# Fitting a Minibinder to the Strands of a Rhizobium Cupin

The target is a cupin domain-containing protein from Rhizobium, possibly just one domain of it. The site is made mostly of beta strands, which offer backbone hydrogen bonds as well as side chains to pack against.

Target sequence: MERKSLDRQLSSYGIPDRRGRRLVLHSGGSTFHLEAGDSVVIGRGKDITAEAEKGTRWIFCATTAATLSTQGVVAIDRDVALAPSSPPPPQFVEGDTPQCSHFRAFSDEAVGFRAGVWATTPHVRLSRPHPVHELMYILEGQADVTDGDGTKTSVEAGDAIFVGRGTVNRLSIHGNLKKIFAIVEGLET

Starting minibinder, 63 residues: MYDLSDDFLEPLFLVVVERSVVAPLDDEEEEEEEDDDVDLEVYRSDNFRFADIVADGDATIKI

A model of the two together, with the target as the first chain:
Amino acid sequence: MERKSLDRQLSSYGIPDRRGRRLVLHSGGSTFHLEAGDSVVIGRGKDITAEAEKGTRWIFCATTAATLSTQGVVAIDRDVALAPSSPPPPQFVEGDTPQCSHFRAFSDEAVGFRAGVWATTPHVRLSRPHPVHELMYILEGQADVTDGDGTKTSVEAGDAIFVGRGTVNRLSIHGNLKKIFAIVEGLET
Amino acid sequence: MYDLSDDFLEPLFLVVVERSVVAPLDDEEEEEEEDDDVDLEVYRSDNFRFADIVADGDATIKI
Repeated sequence: MERKSLDRQLSSYGIPDRRGRRLVLHSGGSTFHLEAGDSVVIGRGKDITAEAEKGTRWIFCATTAATLSTQGVVAIDRDVALAPSSPPPPQFVEGDTPQCSHFRAFSDEAVGFRAGVWATTPHVRLSRPHPVHELMYILEGQADVTDGDGTKTSVEAGDAIFVGRGTVNRLSIHGNLKKIFAIVEGLET
Repeated sequence: MYDLSDDFLEPLFLVVVERSVVAPLDDEEEEEEEDDDVDLEVYRSDNFRFADIVADGDATIKI
């Protein structure tokens, strides 16, 4: 059995705690400490620097359009209270309509960017081209994404998944699921 | 220091992950960069930018 020494992980210099790696963001004199599963939106750029411990992994996405928002760094509260939201269109749902809820932590409609928390009861969304660019971080539950070639990718709590606009995908959500999302609307034709 | 500010504009979403699984990637405009302290993969399409970054040593990154 190949196992990293637990005592080295707890006491060794530079080795993150059990929750994983750390990223420290500096923005205009403010400091934000992020661990695995923590997320932020940076609404208007100032000199932002990130300090990462060895082994830290992070994912980010952005639109190329400049925002008019004056918000700096906005932390997304994964435990935020959610309000009912519109379910997926019924023609793209197999079987019963799911119950969905959300909270938009950040929205800039002028540039087609939004981020927040979303939750749903189990359902299947039929295969179709994805309507937006979407980065997802799964907080609870599990799902399978099957692309047009039949390749299936399974995700569970702690996983991040990206689906680009136009990518054909079928989404099978096997239980109650909660995610953090960031959406960039693609250019209109 | 690694400088990402030329590749990304605001608003920007960032999440720290222990592991990531990326379902069906379109690799049309994928770019890889490496320096002493980070491994970076960048995807670009129309008005969208995406990056997956791993620190190979303690690193400072400008965003």

All structures and binding outcomes here are computed predictions, and none is measured in an assay. Each design mutates the binder and is compared with the baseline, the best design so far.

## The first strand and its neighbours

Does V15->Y weaken or strengthen association with the target? Binder V15, in the first strand, rests on target S39 and Y137 and pairs its backbone with I59.

Prediction: It weakens it. Tyrosine keeps those contacts and adds packing on target I59 and I180, while binder R19 loses a hydrogen bond to target A157. The ring may be too bulky here, despite touching more.

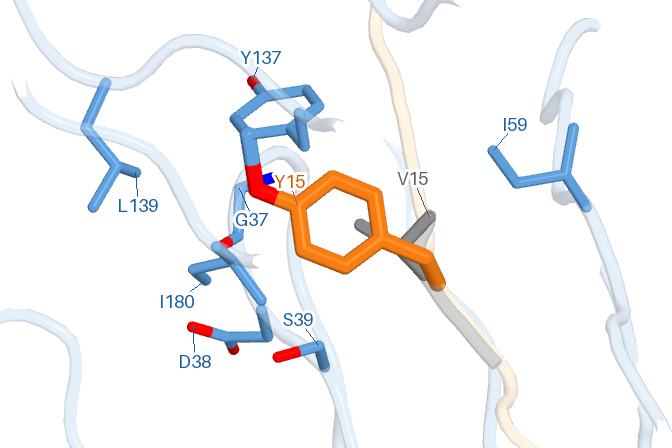
V15->Y near target S39, I59, Y137 and I180, with the old side chain gray, the new one orange and target residues blue. These views use one predicted model apiece and draw its polar contacts as dashes; the discussion ignores those that don't recur across predictions.

How does predicted affinity change with L12->M? Binder L12 lies against target F60 and A62 and shares a backbone hydrogen bond with I42.

Prediction: It holds about steady, so the baseline stays. Methionine keeps these contacts and also packs on target I42. Either flexible hydrophobic side chain seems to serve.

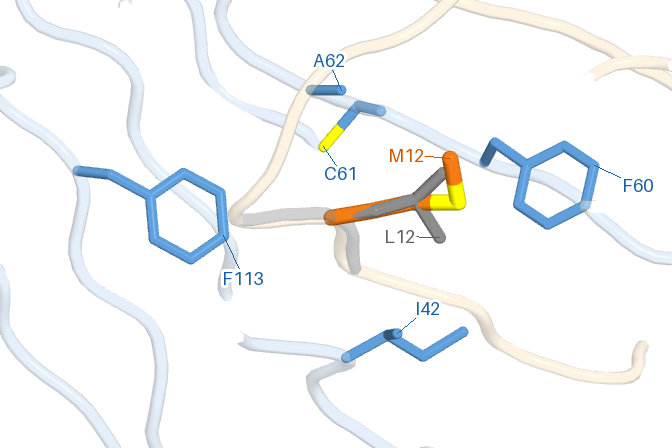
L12->M beside target I42, F60 and A62.

Do L4->A, V17->W and F48->Y together tighten or loosen the modelled complex? Binder L4, in a loop, touches target F60. V17 sits against target R57, I59 and Y137, and F48, in the fifth strand, against target C61, H133, F162 and V184.

Prediction: They loosen it greatly, and no reliable binding arrangement emerges. Lost packing, a crowding tryptophan or a poorly placed hydroxyl could each contribute, but their effects cannot be separated.

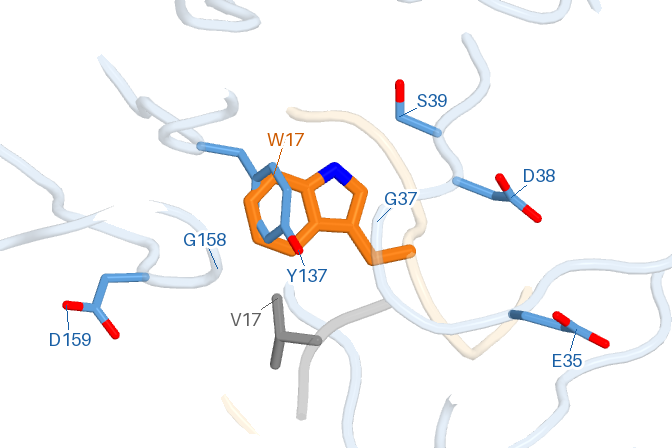
V17->W, overlaid on the earlier pose, near target D38, S39 and Y137.

Do L9->D, L12->M and A23->L weaken or strengthen association? Binder L9 rests on target T64, L12 on target F60 and A62, and the loop residue A23 only grazes target I161 and F162.

Prediction: They strengthen it, and all three enter the baseline. Binder D9 makes little contact, M12 again reaches target I42, and binder L23 packs on target F162. Since L12->M alone is neutral, the gain probably involves the other mutations, perhaps through leucine covering that aromatic ring.

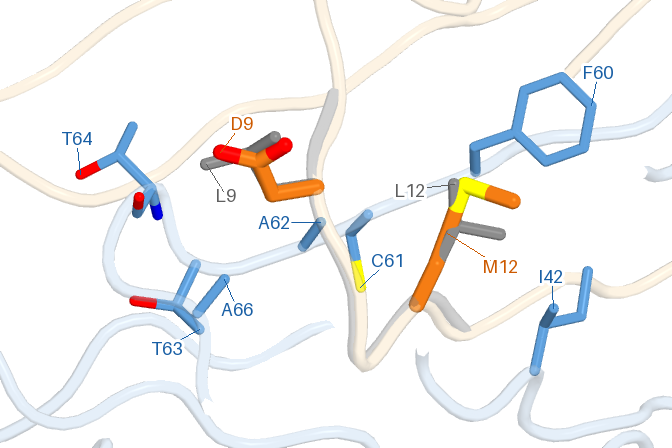
L12->M and L9->D with target I42, F60, A62 and T64.

What happens to predicted affinity with F13->L? Binder F13 reaches among target S39, C61, I76, F113, L135, I180 and A182.

Prediction: It barely changes, and F13 stays. Leucine keeps the backbone bond to target C61 but packs only on I180 and A182. The contacts do not explain why so much lost packing costs so little.

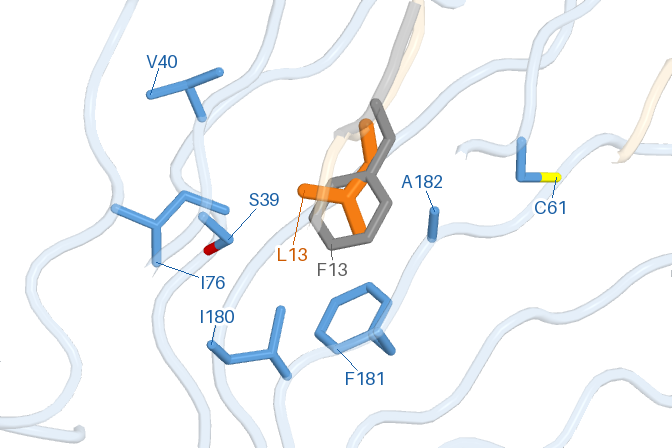
F13->L among target C61, I76, I180 and A182.

In the model, do P11->R, L23->W and A55->P tighten or loosen the complex? Binder P11 sits on target F106, V111 and F113, binder L23 on target F162, and A55 pairs its backbone with target G55 and T56.

Prediction: They loosen it. R11 gains a backbone bond to target T63 and a salt bridge to D108, but leaves F106 and V111. W23 hardly reaches target F162, and P55, lacking an amide hydrogen, drops the bond to target T56. Any of these losses might outweigh the gains.

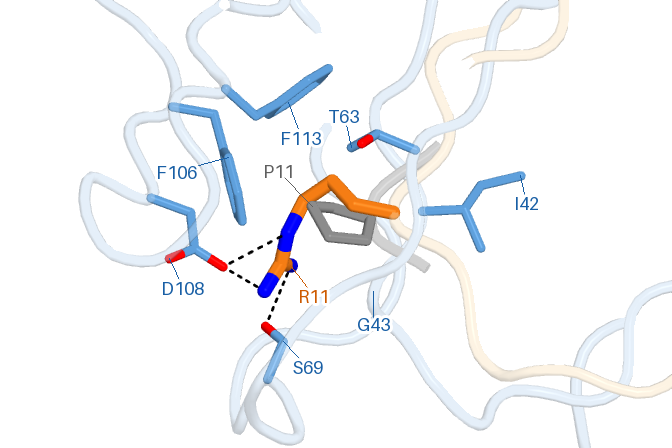
P11->R near target T63, F106, D108 and F113.

## The fifth strand

Does F48->R weaken or strengthen association? Binder F48 nestles among target C61, H133, F162 and V184.

Prediction: It weakens it severely, leaving no dependable model of the complex. This patch is largely nonpolar, so burying a charge in place of the ring is probably costly.

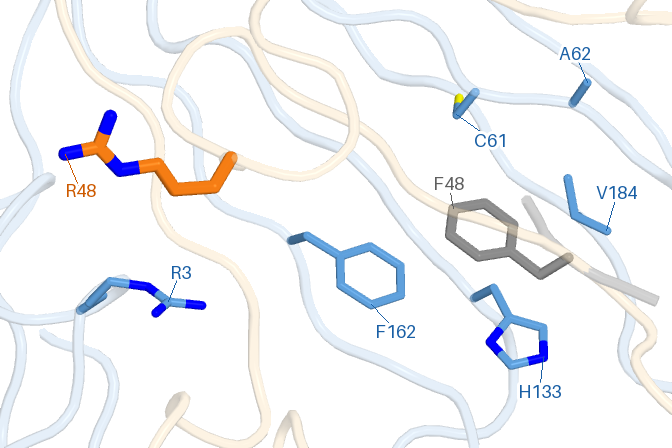
F48->R, overlaid on the earlier pose, near target C61, H133, F162 and V184.

How does predicted affinity respond to I53->W? Binder I53 lies on target W58 and F60, with a backbone bond to W58.

Prediction: It falls. Tryptophan keeps the same partners, while binder R19 loses its backbone bond to target G158. The local contacts give no clear cause, though a branched isoleucine may suit this strand better than a large ring.

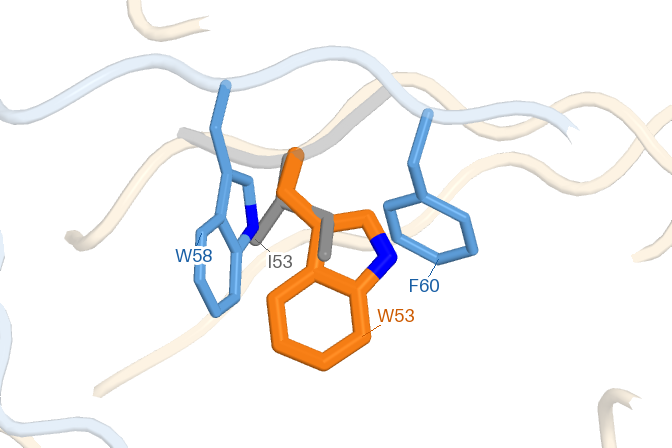
I53->W against target W58 and F60.

## The turn into the second strand

Does R19->T tighten or loosen the modelled complex? Binder R19 forms salt bridges with target E156 and D159 and a backbone bond with G158.

Prediction: It loosens it greatly. Threonine gives up all of these and touches target Y137 instead. A short, neutral side chain cannot replace arginine's reach and charge, which likely anchor this stretch to the acidic patch.

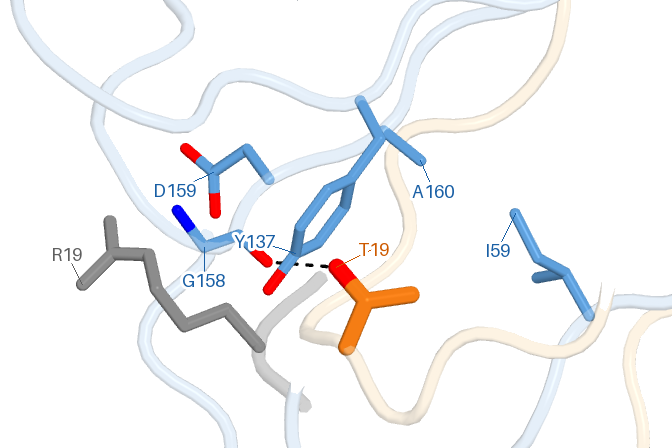
R19->T near target Y137, G158 and D159, with the old binder overlaid on the new pose.

Does E18->M weaken or strengthen association? Binder E18, a loop residue, touches target A36 and G158, and its backbone hydrogen-bonds to Y137.

Prediction: It weakens it, and the binder shifts. Methionine settles among target R21, L23, L34, E35, A36 and T56 and pairs with G37 and D38, much as binder V16 does in the starting design. A hydrophobic residue here may tempt the strand out of register.

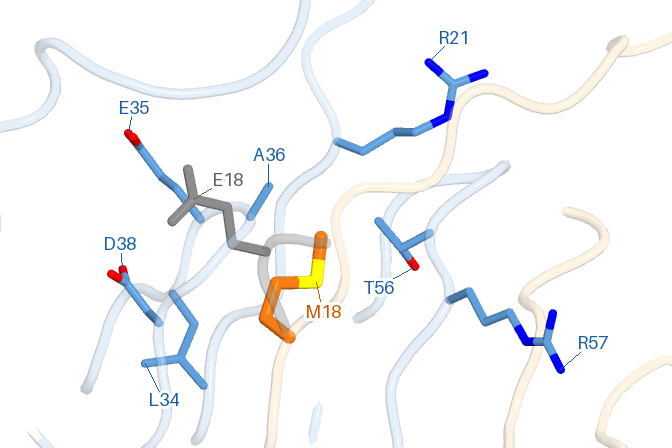
E18->M near target R21, L34, A36 and D38, with the old binder overlaid on the new pose.

What do E18->F, F48->Y and G57->A do to predicted affinity? Binder E18 touches target A36 and G158, F48 meets target C61, H133, F162 and V184, and the loop residue G57 skims target A52, E53 and K54.

Prediction: It falls sharply. F18 packs on target R21 and A36, Y48 loses target C61, and A57 remains barely in contact. No single mutation can be blamed, although the result fits position 18 preferring a polar residue.

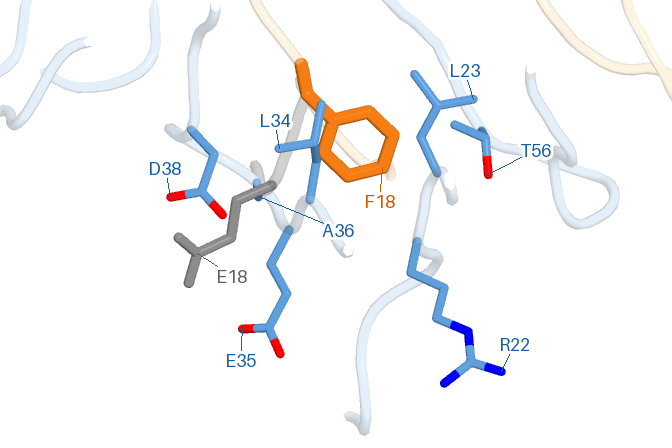
E18->F near target L34, E35 and A36, with the old binder overlaid on the new pose.

## Around target F60 and F113

In the model, does L14->R tighten or loosen the complex? Binder L14 packs against target L23, W58 and F60 and pairs its backbone with V40.

Prediction: It loosens it drastically, with no trustworthy placement of the binder. These aliphatic and aromatic neighbours offer no counter-charge, which probably makes a buried arginine unfavorable.

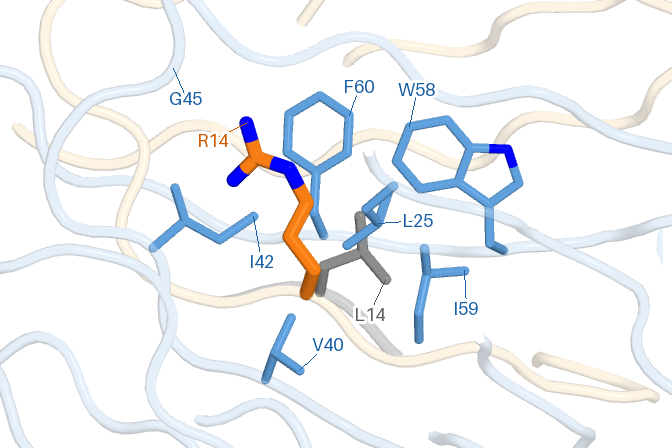
L14->R among target L25, V40, W58 and F60.

Do L4->I, A51->I and I53->Y weaken or strengthen association? All three original binder residues touch target F60, and I53 also lies on W58.

Prediction: They weaken it greatly. I4 and I51 still meet target F60, but Y53 loses it. Crowding around that ring is plausible, though no mutation is isolated.

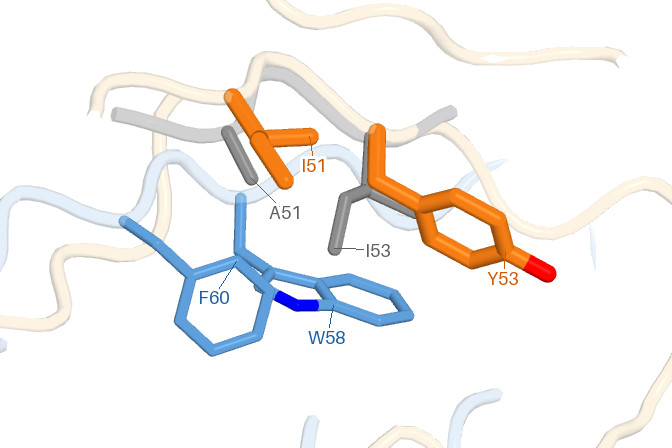
I53->Y and A51->I beside target W58 and F60.

How does predicted affinity change with P11->I? Binder P11, in the first strand, rests on target F106, V111 and F113.

Prediction: It rises sharply, and this design becomes the baseline. Isoleucine keeps those partners, adds target G43, A65 and D108, and forms a backbone bond with T63. Binder D9 and E10 also gain backbone bonds, to target A65 and G45.

Replacing proline frees an amide hydrogen and probably lets the strand pairing extend. The earlier arginine also bonds to target T63, but only isoleucine combines that with the original hydrophobic packing.

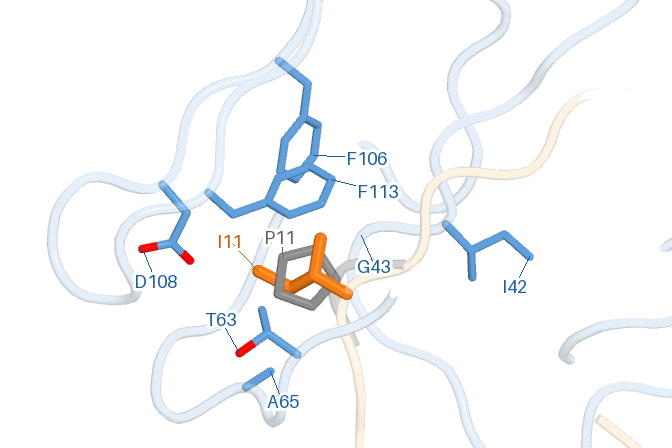
P11->I among target G43, T63, A65, F106, D108 and F113.

## Strand partners and flanking residues

Do V15->F, R49->M and K62->M tighten or loosen the modelled complex? Binder V15 touches target S39 and Y137, R49 rests on target F60, and K62, in the sixth strand, forms a salt bridge with target D47.

Prediction: They loosen it greatly. F15 adds target I59 and I180, as tyrosine does, M49 keeps arginine's contacts, and M62 loses the salt bridge. The new backbone bonds at binder positions 9 and 10 also disappear. Bulk at 15 and the missing charge are both plausible causes.

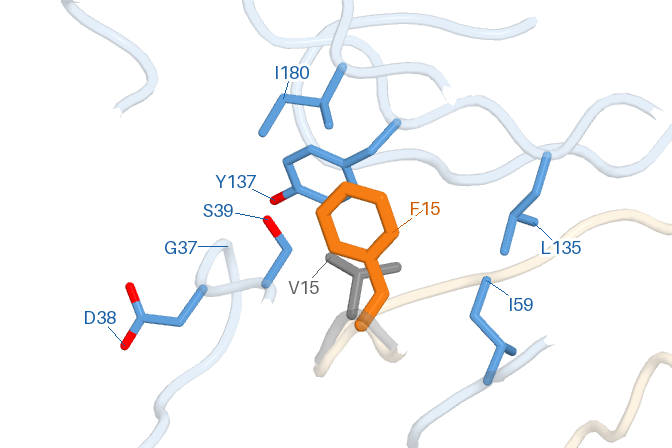
V15->F near target S39, I59, Y137 and I180.

Does E10->R weaken or strengthen association? Binder E10 pairs its backbone with target G45 and touches A62 and T63.

Prediction: It weakens it. Arginine keeps the backbone bond and trades target T63 for T64, while binder K62 loses its salt bridge to target D47. Positive charge may be unwelcome near target R44 and K46, though the contacts do not establish this.

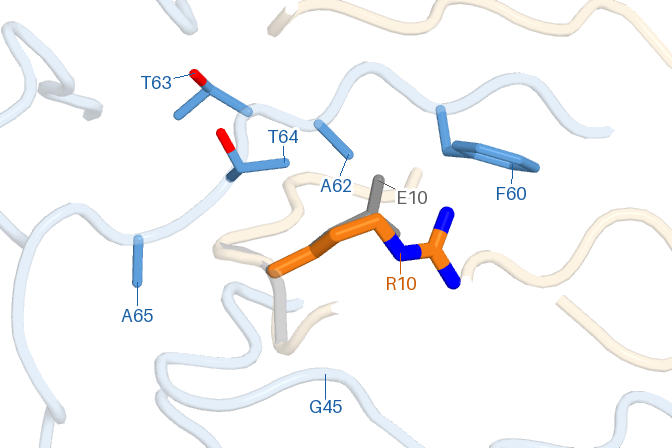
E10->R near target G45, A62, T63 and T64.

What happens to predicted affinity with N47->G, A51->V and I61->V? Binder N47, in a loop, hydrogen-bonds to target T63 and T64, A51 lies on target F60, and I61 on target W58.

Prediction: It holds about steady, so the baseline stays. G47 loses the bonds to target T63 but keeps T64, and both valines preserve their packing and backbone pairing. These changes seem tolerated, unless their effects offset each other.

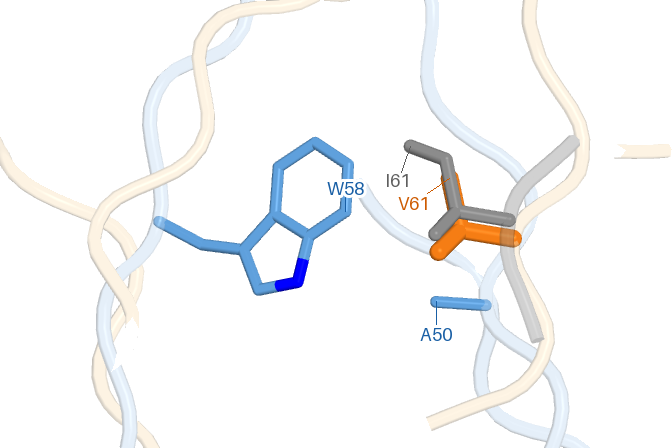
I61->V beside target A50 and W58.

## What this target wants from a binder

The best design carries L9->D, P11->I, L12->M and A23->L. It is predicted to bind far better than the starting design, with a confidently modelled interface.

Final sequence: MYDLSDDFDEIMFLVVVERSVVLPLDDEEEEEEEDDDVDLEVYRSDNFRFADIVADGDATIKI

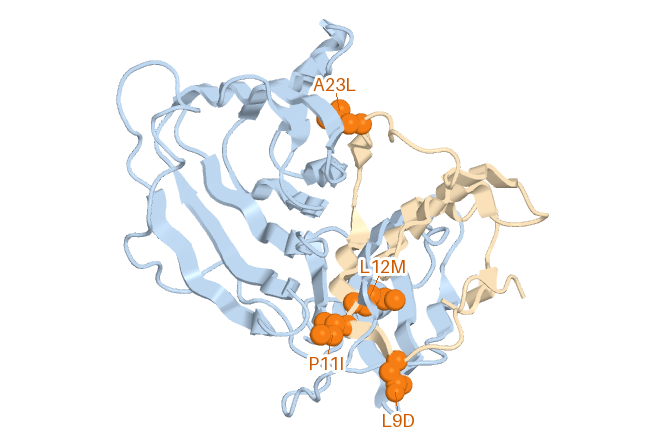
The whole final complex, with the target pale blue, the binder pale orange and side chains that differ from the start as orange spheres.

The predictions favor a binder that pairs its backbone with the target's strands, chiefly through positions 9 to 17 and 47 to 55. Position 11 gives the clearest gain, with a branched hydrophobic residue that can both hydrogen-bond to target T63 and pack on F106, V111 and F113.

They also favor leucine at binder position 14 against target W58 and F60, phenylalanine at 48 against target F162 and V184, and compact, branched residues at 15 and 53. Position 12 accepts leucine or methionine, and 13 phenylalanine or leucine. Aspartate at 9 and leucine at 23 have support only in combination.

Among charged residues, the predictions favor arginine at binder position 19, facing target D159, and glutamate at 10 and 18. They argue against arginine at 10, 14 or 48, large rings at 15 or 53, and hydrophobic residues at 18. Extra contacts alone do not ensure better predicted binding.